A nanobody against a 2Fe-2S cluster binding domain

A phenylalanine on a helix is the most distinctive residue of this site, with methionines and acidic side chains beside it and loops close by. The target is a 2Fe-2S iron-sulfur cluster binding domain-containing protein from Alphaproteobacteria, possibly one domain of it, and the binder is a nanobody of 117 residues. All structures and binding effects here are computed, not measured.

Target sequence: MVQLHFIQPDGTRTSIEAEPGRSVMEVVQSNGIAGIVAECGGSMACATCHAFIDEATIEKIGRSSDMEDEMLDFAATPRRDNSRLTCQVTVTDALEGAEIEIPAEQH

Starting nanobody: QVQLQESGGGLVQAGGSLRLSCKASGISVSKYLMTWYRQAPGKERELVALIISKRFTNTVDSVKGRFTISRDNVQNTVYLEMNNLKPEDTAVYYCNARAKYGRRDYWGQGTQVTVSS

Co-folded model of the target and the binder:
Amino acid sequence: MVQLHFIQPDGTRTSIEAEPGRSVMEVVQSNGIAGIVAECGGSMACATCHAFIDEATIEKIGRSSDMEDEMLDFAATPRRDNSRLTCQVTVTDALEGAEIEIPAEQH
Amino acid sequence: QVQLQESGGGLVQAGGSLRLSCKASGISVSKYLMTWYRQAPGKERELVALIISKRFTNTVDSVKGRFTISRDNVQNTVYLEMNNLKPEDTAVYYCNARAKYGRRDYWGQGTQVTVSS
């Protein structure tokens, strides 16, 4: 199990033990964490599963694909250098203790 | 003033085809994330297909292989080609344009598609 910390726009912190191999989007949805819409049901990258991953963790995980990078420009909350689409981020040991900030808007 | 106007809806028998059009004014469709949504009575609005470039289009699994999104930058129009239509495709179809960098998006008024068995 990998511990993830989700931070809401109001600062509320929710900690979840996540099974490796699932996407971060799937963890959010299966645990009822608000703020990730994922309108495409996780079957394609859409701009509604946007989140910010802490700087230490972002350095350990792989870069976004060209398609993810193009889509991030359309996220309702403007992208930052630490933005990812959470349907494209797989839970691995590299995410242990990660802090994942939920943006204010997805659409 | 930005406007999106959908057309091409109507009544069609199951197995039939329709092409929906979303003509834009006030924006260039080539600079926006263009999305088709649909909403059936009593259901939540759902994403159907999107296009941001010739390299990147997507459709949801329930319509994959049957629906194709495309655009014509000269006509400033986005299309949804719908083939092998089923009664469960019955809905109001909406066009949406989303700007880059967290700016507002725009909605059309919708066009009704009704698929009879």

Residues are numbered sequentially along each chain, without an antibody numbering scheme. At the start, the binder's L33, I52, R98 and K100 surround that phenylalanine, the target's F74. The binder's Y101 pairs its backbone with that of target D73, and its framework residue Y37 hydrogen-bonds to target E39. Every change is made in the binder, and each step is compared with the parent sequence, meaning the best design so far.

Step 1. Q: What happens with F56V in CDR2 together with K100I and G102S in CDR3? A: Predicted affinity decreases sharply, and the parent sequence stays. In the parent, F56 rests on target M67, K100 lies against target D73 and F74, and G102 only grazes the loop beyond them. The variant cannot be placed reliably on the target, so its contacts are unknown, and none of the changes can be singled out.

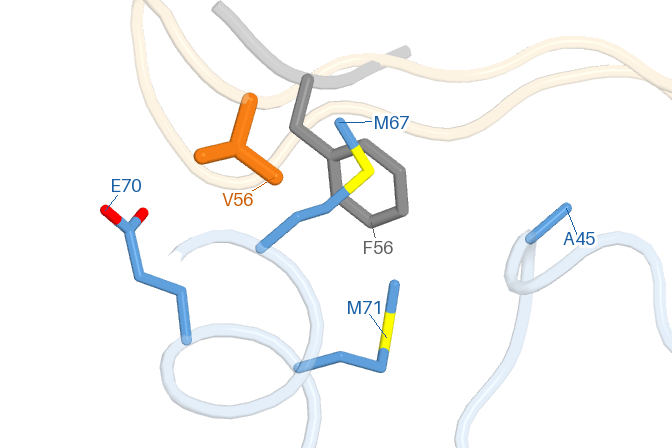
F56V near target A45, M67, E70 and M71, with the old side chain in gray, the new one in orange and target residues in blue. These views use one predicted model apiece and draw its polar contacts as dashes; the description keeps to bonds found in a majority of the models.

Step 2. Q: What does A99F do in CDR3? A: It is predicted to be harmful and is dropped. The phenylalanine, like the alanine, makes only marginal contact with target F74, while the binder's Y101 stops packing against target D73. The ring may disturb the loop without adding useful contact.

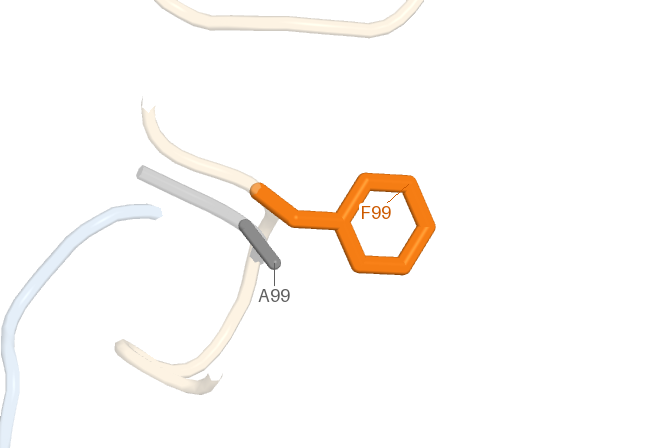
A99F, with no target residue near enough to be drawn.

Step 3. Q: How does L33Y in CDR1 fare? A: The variant is a much poorer predicted binder and is discarded. The leucine sits against target F74, whereas with tyrosine no dependable binding arrangement emerges. A larger, rigid side chain with a polar tip probably fits this spot badly.

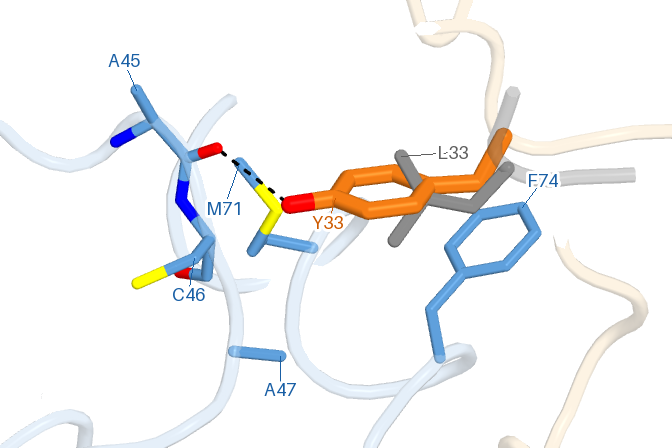
L33Y beside target A45, C46, A47, M71 and F74.

Step 4. Q: What is the effect of R55K in CDR2? A: It is predicted to be harmless but brings no gain, so the parent sequence stands. Neither side chain keeps a lasting contact with the target, and the positive charge is preserved. Elsewhere, the binder's Y37 loses its packing on target E39 at no evident cost.

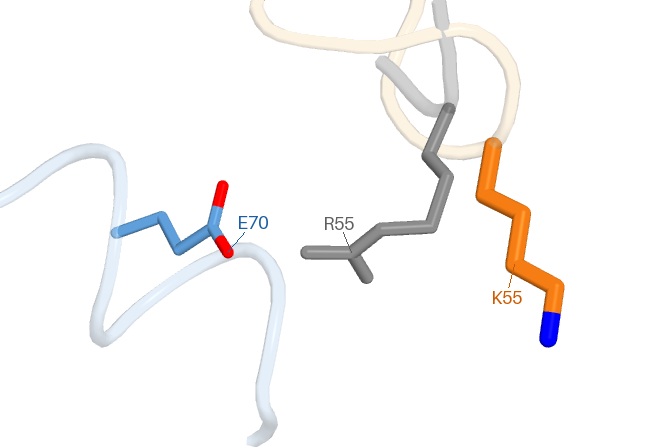
R55K shown with target E70.

Step 5. Q: What comes of L50S and I52L in CDR2, combined with D105E in CDR3? A: Predicted affinity increases, and all three changes enter the parent sequence. L50 leaned on target M71, while the smaller serine sits against target A45 and hydrogen-bonds to its backbone. L52 covers target E70, M71 and F74 as the isoleucine did. E105 brushes target H107, where the aspartate had no regular partner, and the binder's V60 now meets target C40. The nanobody may be settling closer to the target's cysteine-bearing loop, but the credit cannot be divided among the changes.

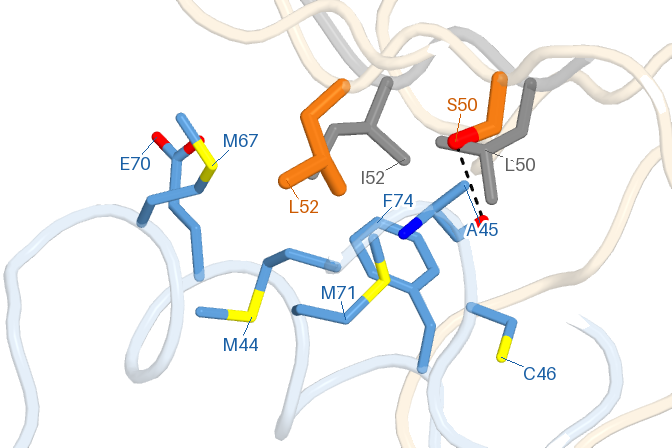
I52L and L50S among target M44, A45, C46, M67, E70, M71 and F74.

Step 6. Q: What does S53P do in CDR2? A: It gives a better predicted binder and is carried forward. The serine hardly reached target E70, but the proline lies against both E70 and F74. The binder's K54 gains packing and a backbone hydrogen bond with target E70, which the binder's F56 no longer leans on, and binder N58 reaches target S43. Proline offers a nonpolar ring and restricts the backbone, so it plausibly holds CDR2 in a shape that suits the helix.

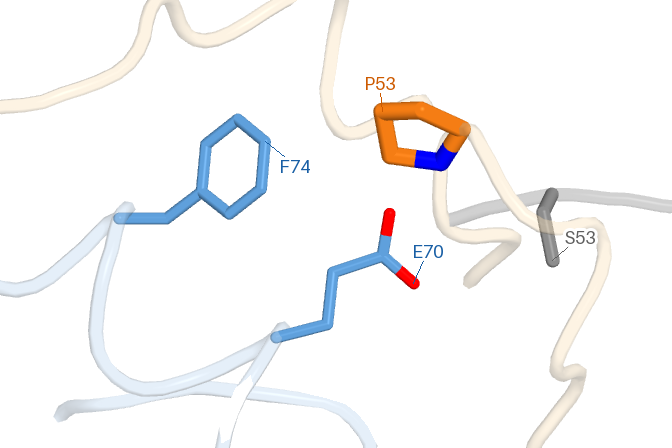
S53P next to target E70 and F74.

Step 7. Q: What about Y32V in CDR1? A: Predicted affinity is essentially unchanged, and the tyrosine stays. Both residues only skim target F74, which suggests that the aromatic ring adds little here. The contact between binder N58 and target S43 disappears without a noticeable penalty.

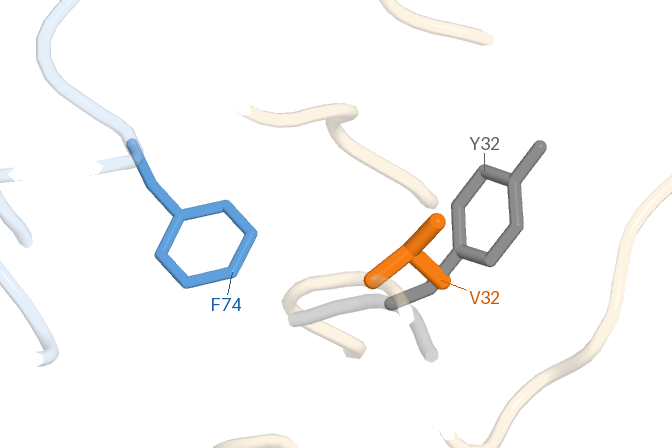
Y32V near target F74.

Step 8. Q: How does L52N in CDR2 turn out? A: It is predicted to be very harmful and is rejected. Leucine presses against target E70, M71 and F74, which the asparagine scarcely reaches. The binder's P53 loses its packing on target E70, K54 trades its backbone hydrogen bond to E70 for a salt bridge, and F56 shifts from target D66 toward E70. A polar amide seems a poor substitute for leucine or isoleucine on this largely nonpolar patch.

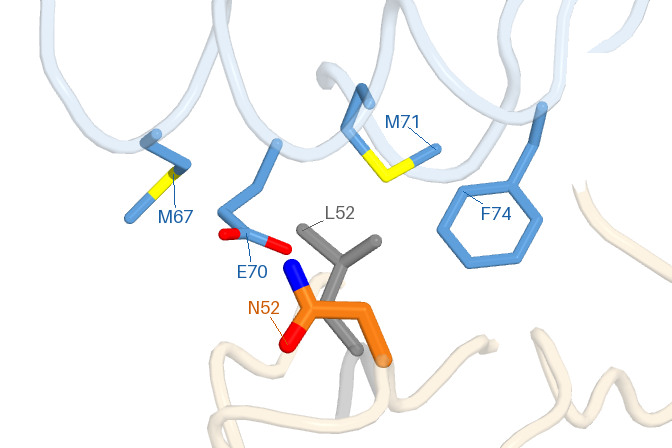
L52N facing target M67, E70, M71 and F74.

Step 9. Q: What follows from P53H in CDR2? A: Predicted affinity decreases, so the proline remains. Histidine gives up the contact with target F74 and only grazes E70, much like the original serine, and binder N58 comes away from target S43. This supports the idea that proline's compact shape or backbone restraint is what counts.

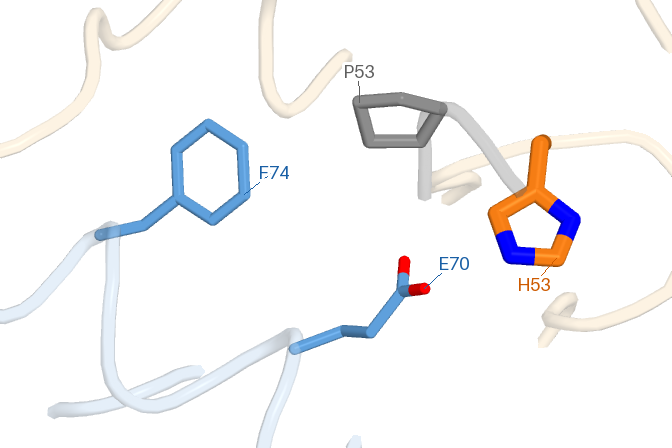
P53H alongside target E70 and F74.

Step 10. Q: What does L33E do in CDR1? A: It makes a far poorer predicted binder and is not kept. In the current parent sequence, the leucine touches both M71 and F74 of the target, and the glutamate retains only F74. Binder P53 also loses target E70, and binder N58 loses target S43. Burying a negative charge against nonpolar side chains, near an already acidic helix, is probably costly.

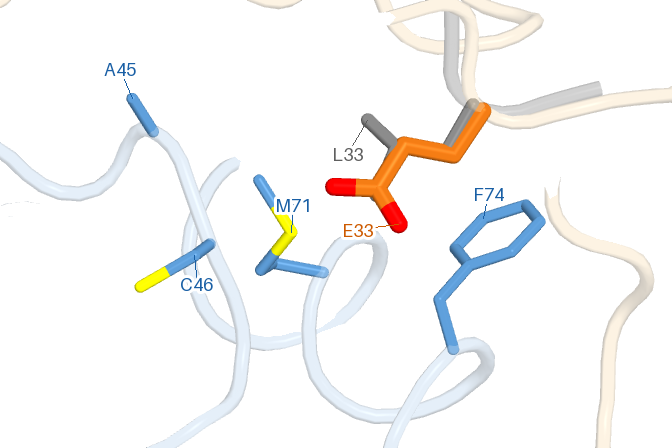
L33E with target A45, C46, M71 and F74.

Step 11. Q: What is the effect of K100S in CDR3? A: It is predicted to be harmless, and without a gain the parent sequence is retained. The lysine packs against target D73 and F74 and by now forms a salt bridge with D73. Serine keeps the packing but loses the bridge, while the binder's Y101 gains a hydrogen bond to target D73. That bond may compensate, or the bridge may be worth little.

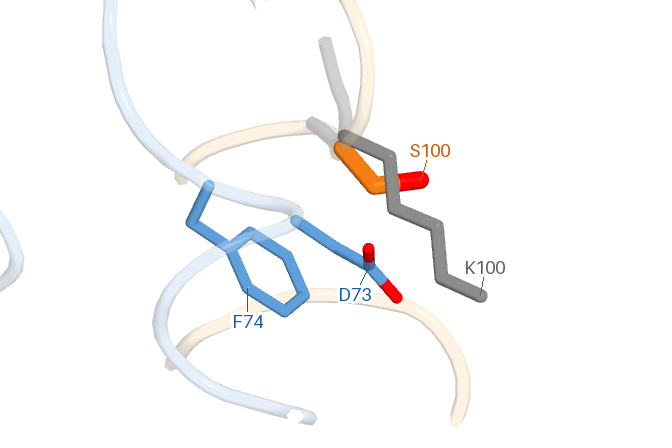
K100S beside target D73 and F74.

Step 12. Q: And K100P, at the same position? A: Predicted affinity again holds level, and the lysine stays. Proline keeps contact with target F74 but gives up both the packing and the salt bridge with D73. No new bond replaces them, so the lysine's link to D73 appears dispensable.

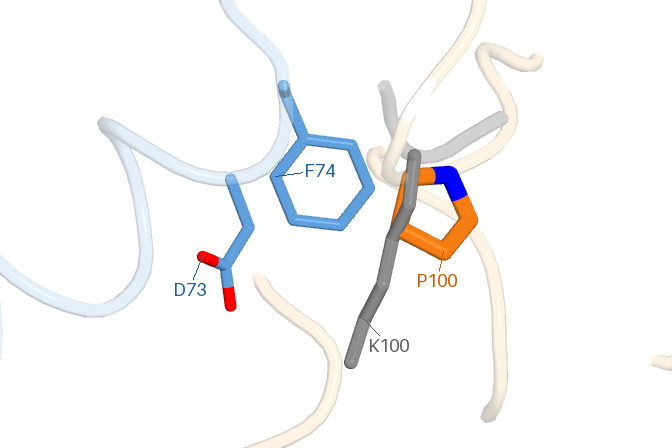
K100P beside target D73 and F74.

Step 13. Q: What happens when L33Q in CDR1 joins K54Y and N58D in CDR2? A: The combination is predicted to be strongly harmful and is dropped. Q33 keeps target F74 and hydrogen-bonds to the backbone of target A45, but loses M71. Y54 holds target E70 just as the lysine did. D58 still lies against target M44 and A45, but lacks the asparagine's contact with S43 and its hydrogen bond to the M44 backbone. Binder P53 and F56 also lose their packing on target E70 and D66, respectively. The earlier results at position 33 make L33Q a suspect, though this step cannot isolate it.

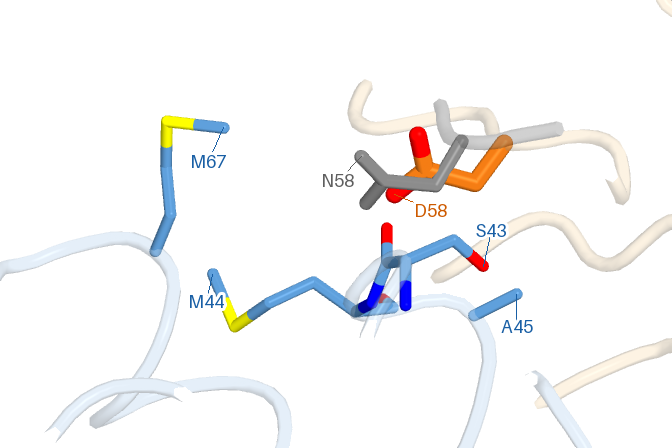
N58D near target S43, M44, A45 and M67.

Step 14. Q: How does S50K in CDR2 fare? A: Predicted affinity decreases steeply, and the serine is kept. The lysine preserves the contact and backbone hydrogen bond with target A45 and extends to C46 and M71. Around it, binder L47 leaves target C40, binder N58 swaps its packing on target S43 and M44 for a hydrogen bond to the S43 backbone, and binder L52 and N58 both meet target M67. Despite the new contacts, a long, charged side chain probably crowds this space and is costly to bury.

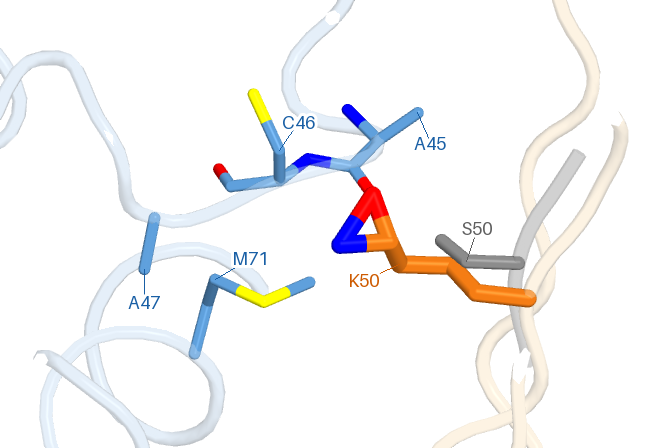
S50K among target A45, C46, A47 and M71.

Step 15. Q: What does K54R do in CDR2? A: It is predicted to be harmless, with no benefit, and is not adopted. Arginine reproduces the lysine's packing and backbone hydrogen bond with target E70. The tyrosine in step 13 did too, as expected for a bond that uses the binder's main chain.

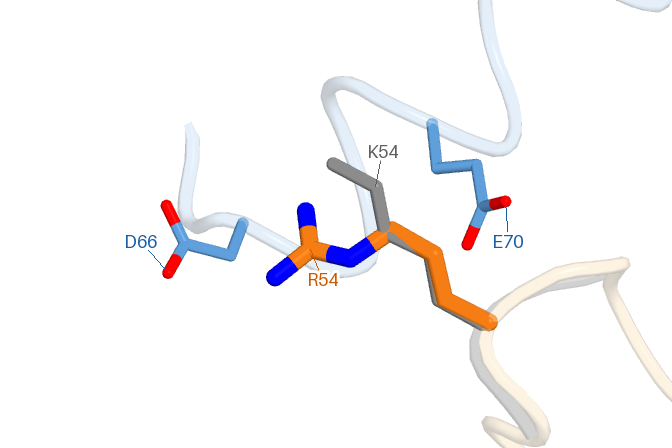
K54R with target D66 and E70.

Step 16. Q: What comes of K100R in CDR3? A: It is predicted to be helpful and joins the parent sequence. Arginine retains the packing on target D73 and F74 and the salt bridge with D73, and it also forms a salt bridge with target E70. Its longer reach and broad charged tip can span acidic residues a helical turn apart. Since serine and proline matched lysine here, this added reach to E70 is the likely source of the gain.

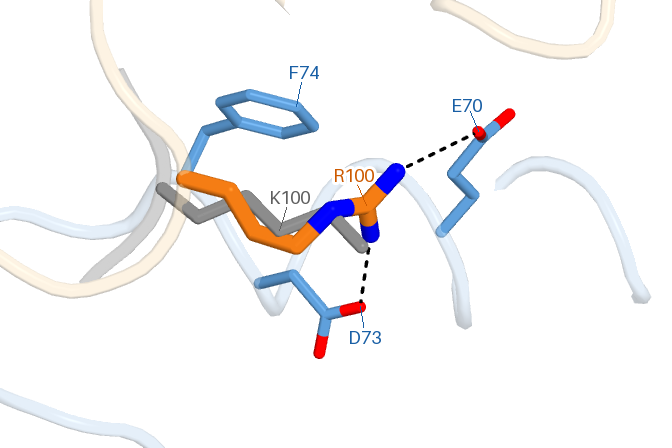
K100R facing target E70, D73 and F74.

Step 17. Q: What about S50G in CDR2? A: Predicted affinity stays about the same, and the serine remains. Glycine loses the hydrogen bond to the backbone of target A45 and makes only faint contact with that residue. Lysine kept the bond and fared far worse, so small size seems to matter more here than the bond does.

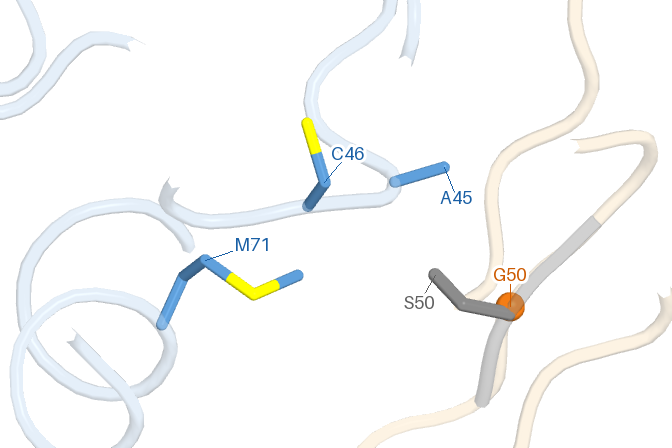
S50G near target A45, C46 and M71.

The best design overall is the one from step 16, carrying L50S, I52L, S53P, K100R and D105E. It is a far better predicted binder than the starting nanobody, and its interface is modelled with confidence.

Final nanobody: QVQLQESGGGLVQAGGSLRLSCKASGISVSKYLMTWYRQAPGKERELVASILPKRFTNTVDSVKGRFTISRDNVQNTVYLEMNNLKPEDTAVYYCNARARYGRREYWGQGTQVTVSS

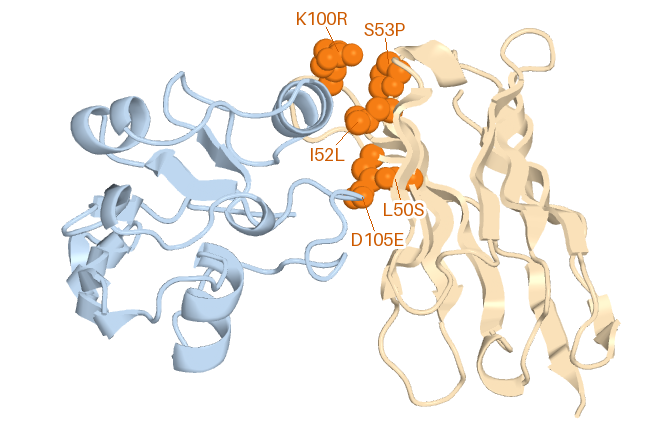
The whole final complex, with the target in pale blue, the binder in pale orange and the side chains that differ from the start as orange spheres.

What does this target want from a binder? The predictions favor a snug nonpolar cover for target M71 and F74, with leucine at binder positions 33 and 52 and proline at 53 alongside. Against the target's acidic E70 and D73, they favor arginine at binder position 100, with backbone hydrogen bonds from binder residues 54 and 101. Opposite target A45, they favor a small residue at binder position 50, either serine or glycine.

The modelled interface also uses binder Y37, L47, N58 and V60 along the target loop from E39 to A45, binder F56 on target D66 and M67, binder R98 on target F74, and binder R103 paired with target E105. None of these is changed on its own, so their individual worth is untested. Binder positions 32, 54 and 55 tolerate the single changes tried.

The predictions argue against tyrosine or glutamate at binder position 33, a long charged side chain at 50, a polar amide at 52, histidine in place of proline at 53, and a bulky ring at 99. They favor a close fit on the target's nonpolar patch over new polar contacts gained at its expense.